Biochemist: The target is a phage tail assembly chaperone from Variovorax: MARLNLKPNPTFKAKVEIMQPGADSVEVEFVFKHRTRDEMDDFVKSLADMSLEDQVLAVACGWELVDPFNEENVKLLAQSYITAPAAIRDTYVRELIKARQKN

The starting design is a 93-residue minibinder: SIMRKVEELLEAAAEAVEEGDSEKAYQLLKDFIEENEDKISDDIKEFLELAAELVERFDDDDSITGILRMLAADVAQGVSISNSIKFLKKMLE

A model of the two together, with the target as the first chain:
């Protein structure tokens, strides 16, 4: 019997490529919030009204950094690595939407 | 500025998709490229061509409407065109 939970885990993990000034990019694993198809459709429509920092806080709840994941440290990440917020959001959107591509 | 026109174009394409007219959205993007080919950078041209391909390849109007508005907001906020190209390329792989 195949095992599939109709209410999957509330989170999933994916790696985000973060660019560094003057160095090679790094991959950082984020813990992202699972959204159903309908929830994701609503969420994507709301992205245009959010700052990039708020978008990160809306999609993620954890990361593979020694610092705790919280609003203060997300703000520090955004200040220190100006391309990171969009990269995080883009990875999330891609992970949840790309499977809908018709071919 | 040309970037403001790109933002307005993406918003217009999003509106067309929201109204159920993905073909109109596709044509708006292609027409802009043709009409402005000598005025836009290669990066802007590539970005808009990829956006048109996204509209063509996805038949989920809600997702595409949201993504187009997200990209318009990114343009307005100064997110680099190269980031948007990277995102679209990965979506279309």
């Amino acid at each position: 019997m195949a095992r599939l939970n109709l209410k999957p885990n509330p989170t999933f993990k994916a790696k985000v490529e973060i660019m560094q000034p003057g160095a090679d990019s790094v991959e950082v694993e984020f813990v992202f919030k699972h959204r159903t198809r309908d929830e994701m459709d609503d969420f994507v429509k709301s992205l245009a009204d959010m700052s990039l920092e708020d978008q990160v806080l809306a999609v993620a709840c954890g990361w593979e950094l020694v610092d705790p994941f919280n609003e203060e440290n997300v703000k520090l990440l955004a200040q220190s690595y100006i391309t990171a917020p969009a990269a995080i959001r883009d990875t999330y959107v891609r992970e949840l939407i790309k499977a809908r591509q018709k071919n | 500025s040309i970037m403001r026109k790109v933002e307005e174009l993406l918003e217009a394409a999003a509106e067309a998709v929201e109204e159920g007219d993905s073909e109109k959205a596709y044509q708006l993007l292609k027409d802009f490229i043709e009409e402005n080919e000598d005025k836009i950078s290669d990066d802007i041209k590539e970005f808009l061509e990829l956006a048109a391909e996204l509209v063509e390849r996805f038949d989920d109007d809600d997702s595409i409407t949201g993504i187009l508005r997200m990209l318009a907001a990114d343009v307005a906020q100064g997110v680099s065109i190269s980031n948007s190209i990277k995102f679209l390329k990965k979506m279309l792989e």

Where do they meet?

Structural biologist: Mainly binder helices 4 and 5 lie against a helical target surface, where nonpolar Met40, Val44, Leu47, Val93 and Ile97 sit among charged Arg37, Asp41, Lys45, Arg89, Asp90 and Arg100. All structures and binding effects here are computed predictions, not laboratory measurements.

Biochemist: I'll name binder residues for mutation, and target residues as their partners. Glu56 and Asp59 touch Lys102, Gly66 grazes Val44, and Asn83 hydrogen-bonds to Asp90. Is Glu56Trp, Asp59Glu, Gly66Ile and Asn83Leu an improvement or a regression?

Structural biologist: Neither; it is predicted to perform on par, so the start remains our baseline. In a shifted pose, Ile66 reaches Arg37, Met40 and Ile97, perhaps offsetting the hydrogen bonds lost at 56 and 83.

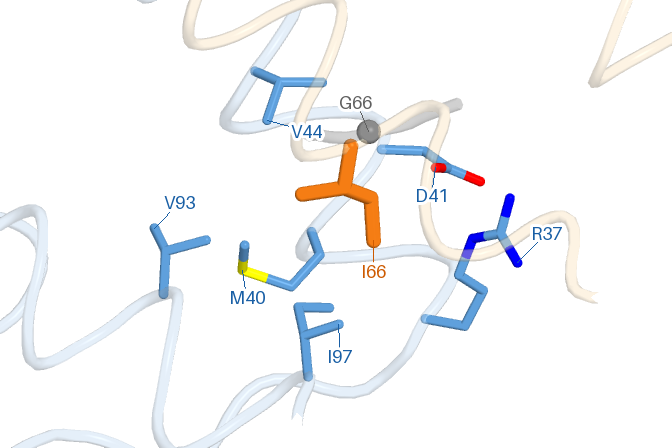
Gly66Ile near target Arg37, Met40 and Ile97, with the old residue gray and overlaid on the new pose, the new orange and the target blue. Dashes in these pictures mark polar contacts in a single prediction; the text follows the consensus of the predictions, so the two can differ.

Biochemist: Arg57 bonds to Lys102 through its backbone, Met70 rests against Leu47 and Arg89, and Asp74 pairs with Arg89. How do Arg57Trp, Met70Asp and Asp74Trp alter recognition?

Structural biologist: Predicted recognition worsens greatly, and no reliable pose emerges. Putting charge beside Leu47 while removing a salt bridge may be responsible.

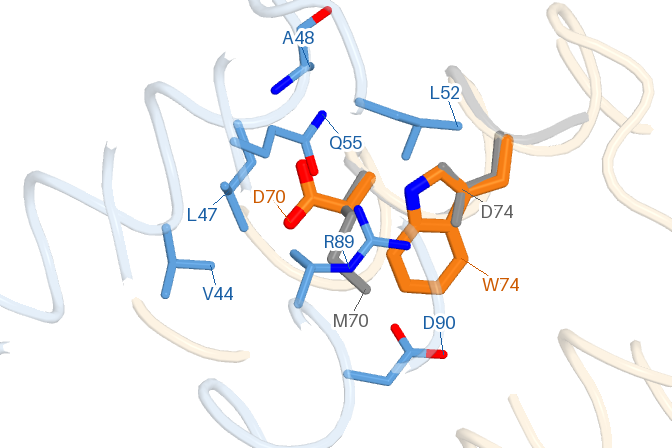
Met70Asp and Asp74Trp on the earlier pose, near target Leu47 and Arg89.

Biochemist: Phe87 lies against Asp90 and Val93. Is Phe87Arg worth trying, with Met70Trp and Asp74Gln beside Arg89?

Structural biologist: Probably not; binding is predicted to fall sharply, leaving the placement uncertain. Crowding at 70 and lost charge pairing could both contribute.

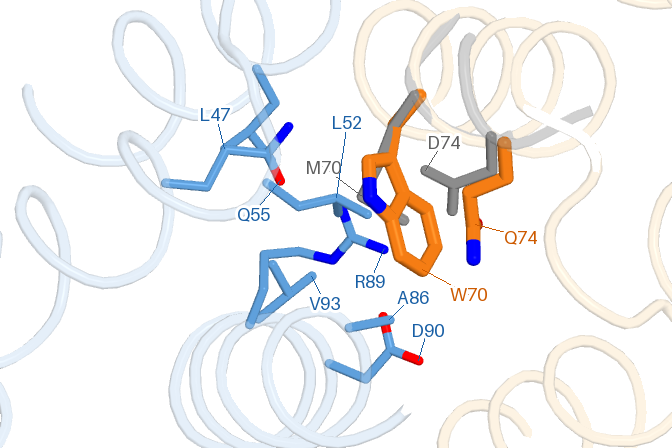
Met70Trp and Asp74Gln on the earlier pose, near target Leu47 and Arg89.

Biochemist: Asp62 pairs with Lys45 but sits near like-charged Asp41. Does Asp62Tyr, with Arg57His and Phe87Tyr, make a better or worse binder?

Structural biologist: A far worse one, as modelled. Tyr62 hydrogen-bonds to Asp41, but the pose shifts, the salt bridge goes and position 87 leaves Val93, which may outweigh that bond.

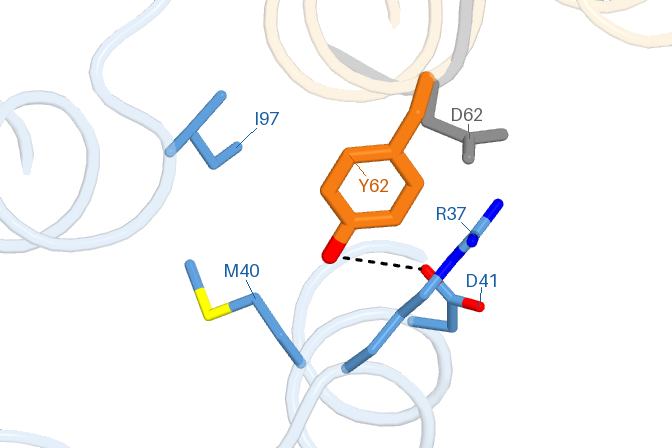
Asp62Tyr near target Arg37 and Asp41.

Biochemist: Asp59 touches Lys102, Ala73 touches Ala48, Lys86 pairs with Glu17, and Lys90 meets Arg94 and Lys98. Characterise Asp59Phe, Ala73Thr, Lys86Met and Lys90Val.

Structural biologist: Impaired binding is predicted. As the pose moves, Phe59 finds Ile97 and Thr73 finds Leu47, perhaps too little to replace the Glu17 salt bridge.

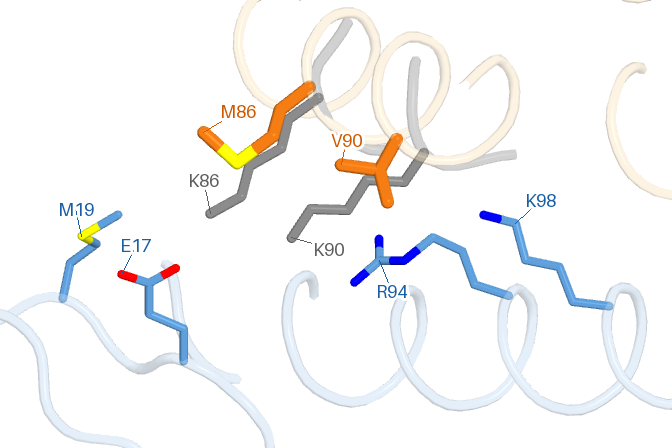
Lys90Val and Lys86Met near target Glu17 and Arg94.

Biochemist: Ser63 hydrogen-bonds to Asp41 and Arg100, and Ile67 covers Val93 and Ile97. Would Ser63Asp, Gly66Ser, Ile67Glu and Lys90Gln strengthen the grip?

Structural biologist: No, the predicted grip weakens drastically, without a dependable pose. The nonpolar patch around Ile97 probably cannot accommodate the new carboxylates, which prefer water.

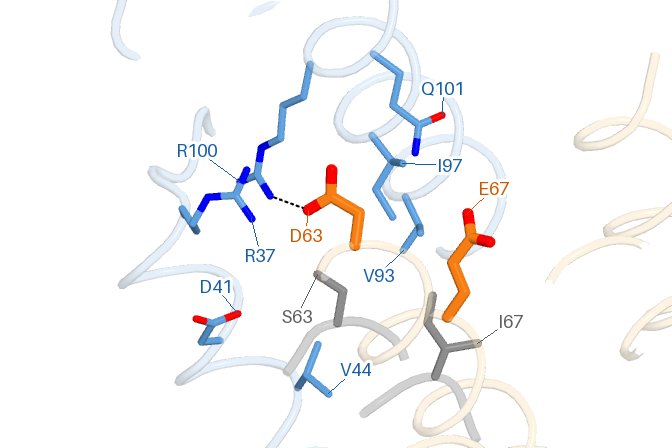
Ser63Asp and Ile67Glu near target Asp41, Val93 and Ile97.

Biochemist: Gln77 grazes Met50 and Leu52, and Glu93 grazes Lys98. Is Arg57Glu, Met70Leu, Gln77Asn and Glu93Ser a step forward or back?

Structural biologist: Neither; predicted binding is comparable, and the baseline stays. Leu70 keeps methionine's partners, while Ser93 bonds to Lys98 and positions 57 and 77 disengage, plausibly an even trade.

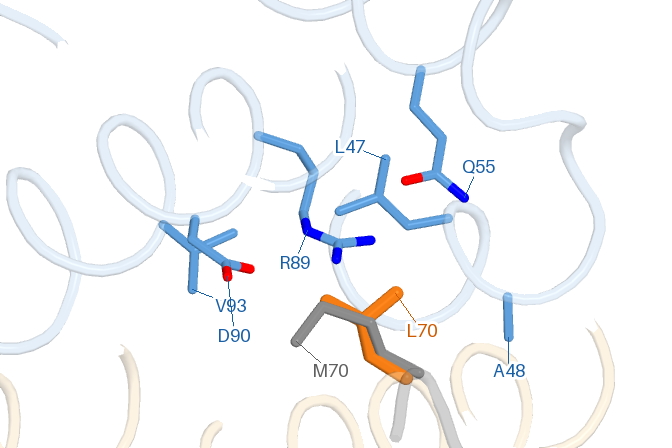
Met70Leu near target Leu47 and Arg89.

Biochemist: In a loop, Phe58 leans on Lys98, Arg100 and Gln101. How does Phe58Glu, with Gly66Ile, Asp74Ser and Glu93Asp, alter recognition?

Structural biologist: Predicted recognition improves, making this mutant the baseline. Glu58 hydrogen-bonds to Gln101, Ser74 to Arg89, and Ile66 covers Met40 and Val44. The pose shifts, pairing binder Glu18 with target Lys45 and binder Asp62 with target Arg37. Filling the space at 66 may help, though Gly66Ile also appeared in a neutral mutant.

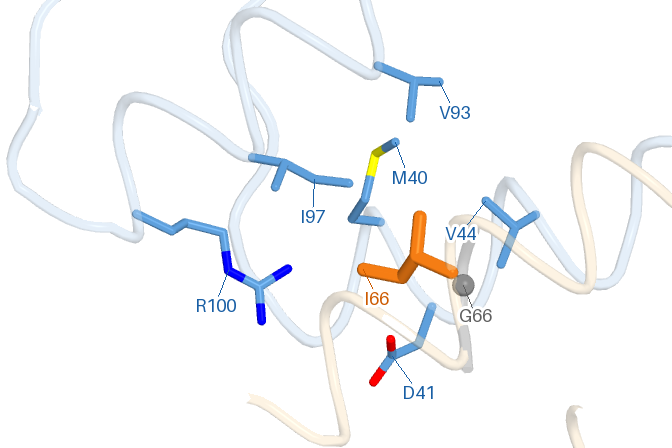
Gly66Ile near target Met40 and Val44.

Biochemist: Given those contacts with Arg37, Met40 and Arg89, are Asp62Leu, Ile66Glu and Ser74Pro worthwhile?

Structural biologist: Probably not; a steep loss is predicted, with no trustworthy pose. Likely liabilities are a lost salt bridge, charge against nonpolar surface and proline within helix 4.

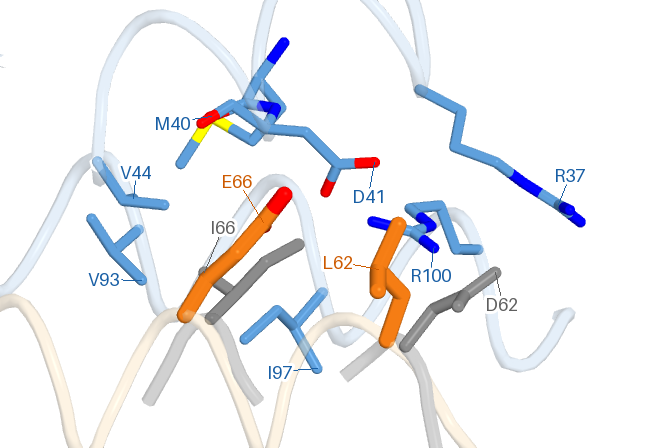
Ile66Glu and Asp62Leu on the earlier pose, near target Arg37 and Met40.

Biochemist: Arg69 touches Val44 and like-charged Lys45, Gln77 now bonds to Leu47, Met50 and Gln55, and Asn83 to Asp90. Do Arg69Tyr, Gln77Asn and Asn83Gln make a better or worse binder?

Structural biologist: A better one by prediction, and all three join the baseline. Tyr69 keeps the packing without the charge, plausibly relieving repulsion. Asn77 bonds to Gln55 and the Met50 backbone and touches Leu52, while Gln83 bonds to target Thr83's backbone.

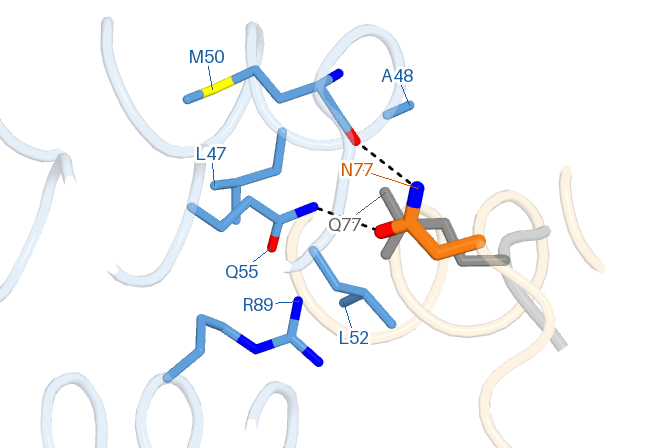
Gln77Asn near target Met50, Leu52 and Gln55.

Biochemist: Asp62 now pairs with Arg37 and Arg100, Ser74 bonds to Arg89, and Asn77 to Gln55. Characterise Asp62Tyr, Ser74Glu and Asn77Trp.

Structural biologist: Severely impaired binding is expected. Trp77 spreads over Ala48 and Leu52, but Tyr62 forfeits the salt bridges, and Glu74 pairs with Arg89 while approaching negative Asp90. Those electrostatic costs may dominate.

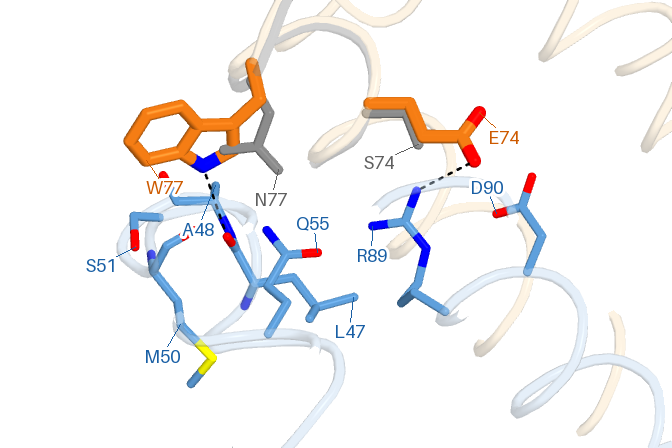
Asn77Trp and Ser74Glu near target Met50, Arg89 and Asp90.

Biochemist: Leu54 has no stable partner, Ile66 covers Met40 and Val44, and Met70 touches Leu47, Arg89, Asp90 and Val93. Would Leu54Tyr, Ile66Trp and Met70Leu strengthen the grip?

Structural biologist: Yes, modelled binding strengthens, and this becomes the baseline. Trp66 spans Arg37, Met40, Val44, Ile97 and Arg100 and hydrogen-bonds to Asp41. Its broad ring and polar nitrogen seem suited to this mixed surface, although its contribution isn't isolated. Tyr54 only brushes Ile97, and Leu70 releases Leu47.

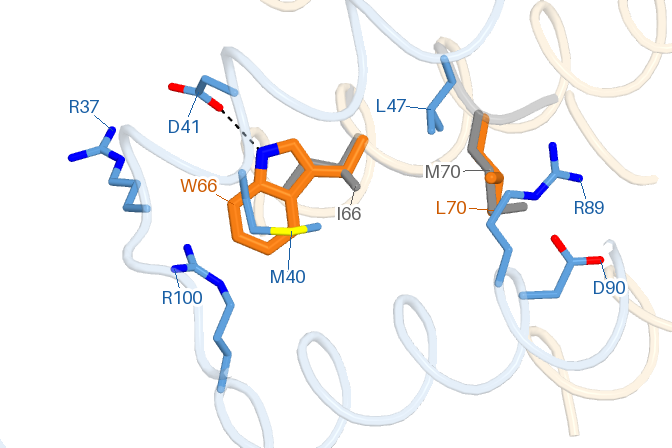
Ile66Trp and Met70Leu near target Met40, Asp41 and Arg89.

Biochemist: With Trp66 so placed and Ser74 bonded to Arg89, is Tyr54Leu, Trp66Tyr and Ser74Asp an improvement or a regression?

Structural biologist: A predicted regression. Tyr66 bonds to Asp41 and Arg100 but misses Arg37 and Ile97, and Asp74 pairs with Arg89 close to Asp90. Reduced coverage and repulsion are both plausible causes.

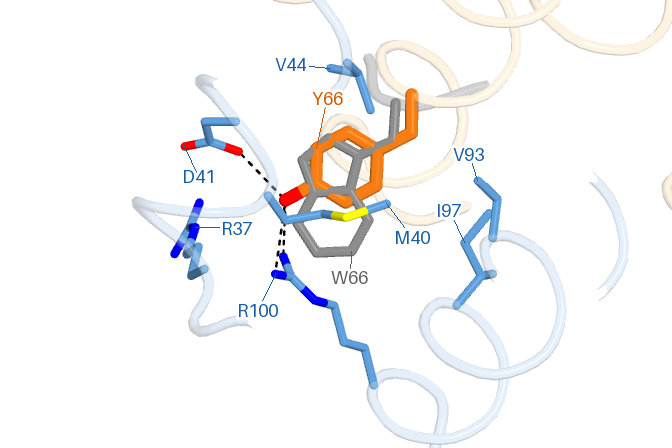
Trp66Tyr near target Asp41, Ile97 and Arg100.

Biochemist: Tyr69 lies on Val44 and Lys45, Leu70 on Val93, and loop residue Val79 on Leu52 and Ala86. How do Tyr69Arg, Leu70Met and Val79Ser alter recognition?

Structural biologist: Computed recognition worsens. Both reversions keep their packing, but Ser79 loses Leu52 and the binder's salt bridge to Lys45 disappears, which may explain the decline.

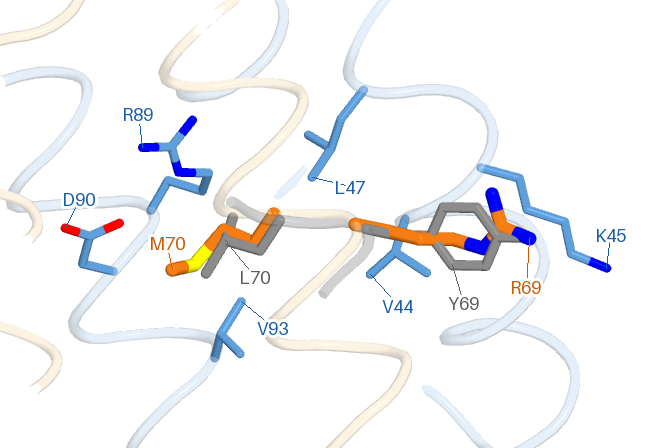
Leu70Met and Tyr69Arg near target Val44, Lys45 and Val93.

Biochemist: Glu18 supplies that bridge, and Ala76 sits against Ala48. Are Glu18Gln, Ala76Met and Val79Phe worth making?

Structural biologist: Probably not; binding is predicted to fall. Phe79 adds Arg89, but Gln18 offers Lys45 only a hydrogen bond and Met76 scarcely reaches Ala48. The extra bulk may hold helix 4 away.

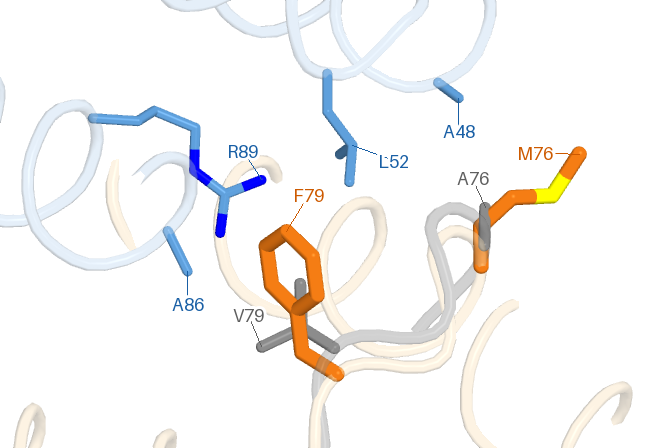
Val79Phe and Ala76Met near target Ala48, Leu52 and Ala86.

Biochemist: Glu58 bonds to Gln101, while Leu70 and Phe87 both touch Asp90. Do Glu58Arg, Leu70Tyr and Phe87Leu give a better or worse binder?

Structural biologist: A much worse one, by prediction. Tyr70 gains hydrogen bonds to Arg89 and Asp90, and Arg58 and Leu87 still touch their partners. The contacts don't readily explain so large a loss.

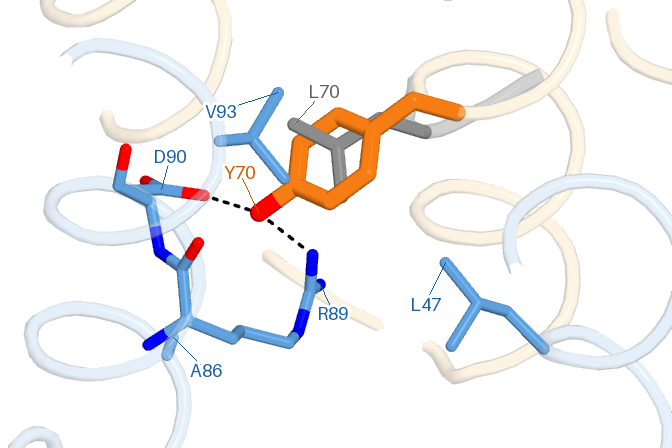
Leu70Tyr near target Arg89 and Asp90.

Biochemist: Near Glu58, Asp60 pairs with Arg100, while Ala73 nestles against Leu47 and Ala48. Characterise Glu58Asp, Asp60Glu and Ala73Leu.

Structural biologist: Binding is modelled as impaired. Glu60 adds a bridge to Arg37, but Asp58 loses Gln101 and Leu73 trades Ala48 for Arg89. Nearby contacts also go, suggesting leucine is too bulky.

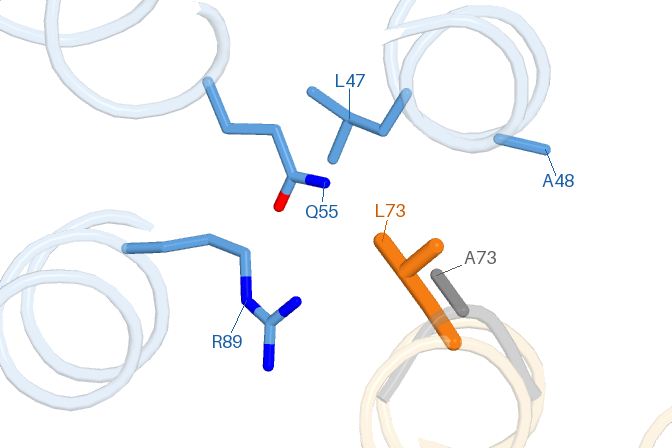
Ala73Leu near target Leu47, Ala48 and Arg89.

Biochemist: Asp60 holds Arg100, Tyr69 covers Val44, and Asn77 bonds to Met50, Gln55 and Arg89. Would Asp60Asn, Tyr69Gly and Asn77Leu tighten the grip?

Structural biologist: No, it is predicted to weaken greatly, with no convincing pose. Leucine cannot make those side-chain hydrogen bonds, asparagine lacks the charge, and glycine probably costs packing and helix stability.

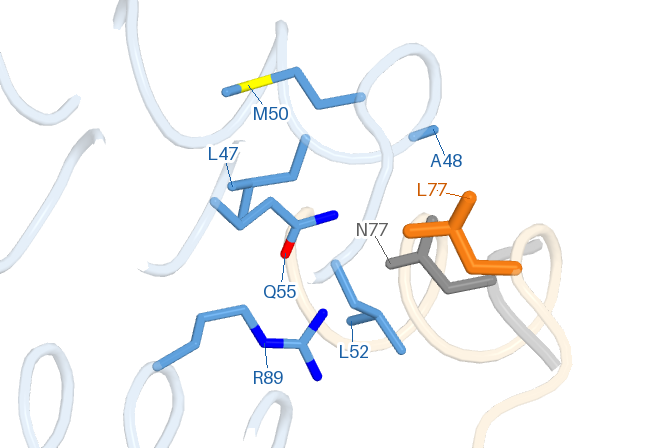
Asn77Leu on the earlier pose, near target Met50, Gln55 and Arg89.

Biochemist: Ser63 and Trp66 both touch Ile97, and Asn77 has those same bonds. Is Ser63Ile, Trp66Leu and Asn77Phe an improvement or a regression?

Structural biologist: A large predicted regression. Ile63 adds Gln101, but Leu66 retains only Met40 and Val44, and Phe77 packs without hydrogen bonding. Nonpolar contact alone seems insufficient.

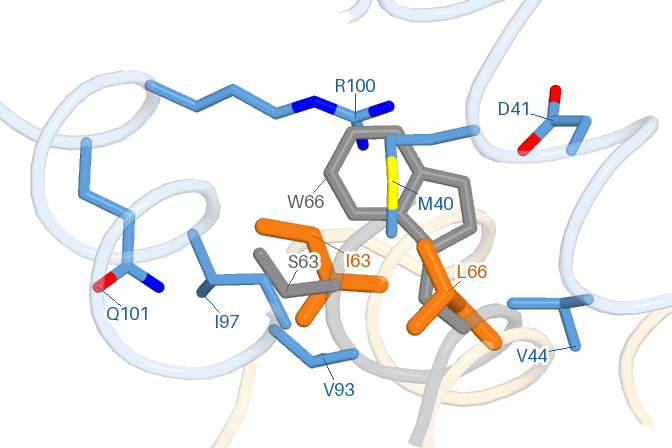
Trp66Leu and Ser63Ile near target Met40, Val44 and Ile97.

Biochemist: Which design comes out best?

Structural biologist: The one carrying Leu54Tyr, Phe58Glu, Gly66Trp, Arg69Tyr, Met70Leu, Asp74Ser, Gln77Asn, Asn83Gln and Glu93Asp, predicted to bind far better than the start: SIMRKVEELLEAAAEAVEEGDSEKAYQLLKDFIEENEDKISDDIKEFLELAAEYVEREDDDDSITWILYLLAASVANGVSISQSIKFLKKMLD

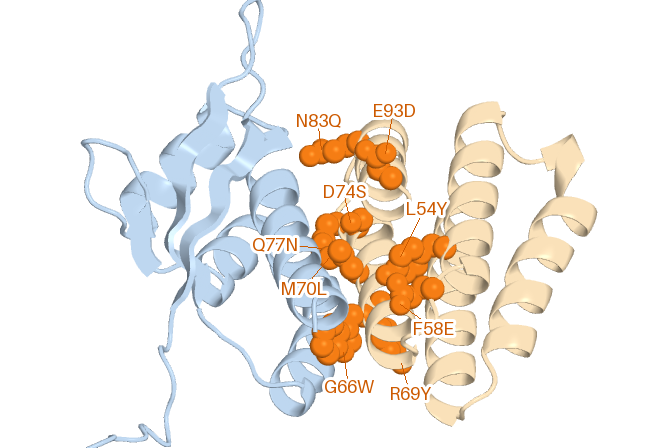
The final complex, with the target pale blue, the binder pale orange and changed side chains as orange spheres.

Biochemist: What does this target want from a binder?

Structural biologist: The mutations came in groups, so individual preferences are inferences. The predictions favor an interface carried by binder helix 4: tryptophan at 66 across the nonpolar patch, tyrosine at 69, aliphatic residues at 67 and 70, small ones at 73, 74 and 76, and hydrogen-bonding asparagine at 77, with valine at 79 just beyond. Around that, they favor acids at 18, 60 and 62 facing target Lys45, Arg100 and Arg37, and lysine at 86 facing target Glu17. They disfavor mutants that put acids at 66, 67 or 70, aromatics at 62, 70 or 77, or extra bulk against target Ala48.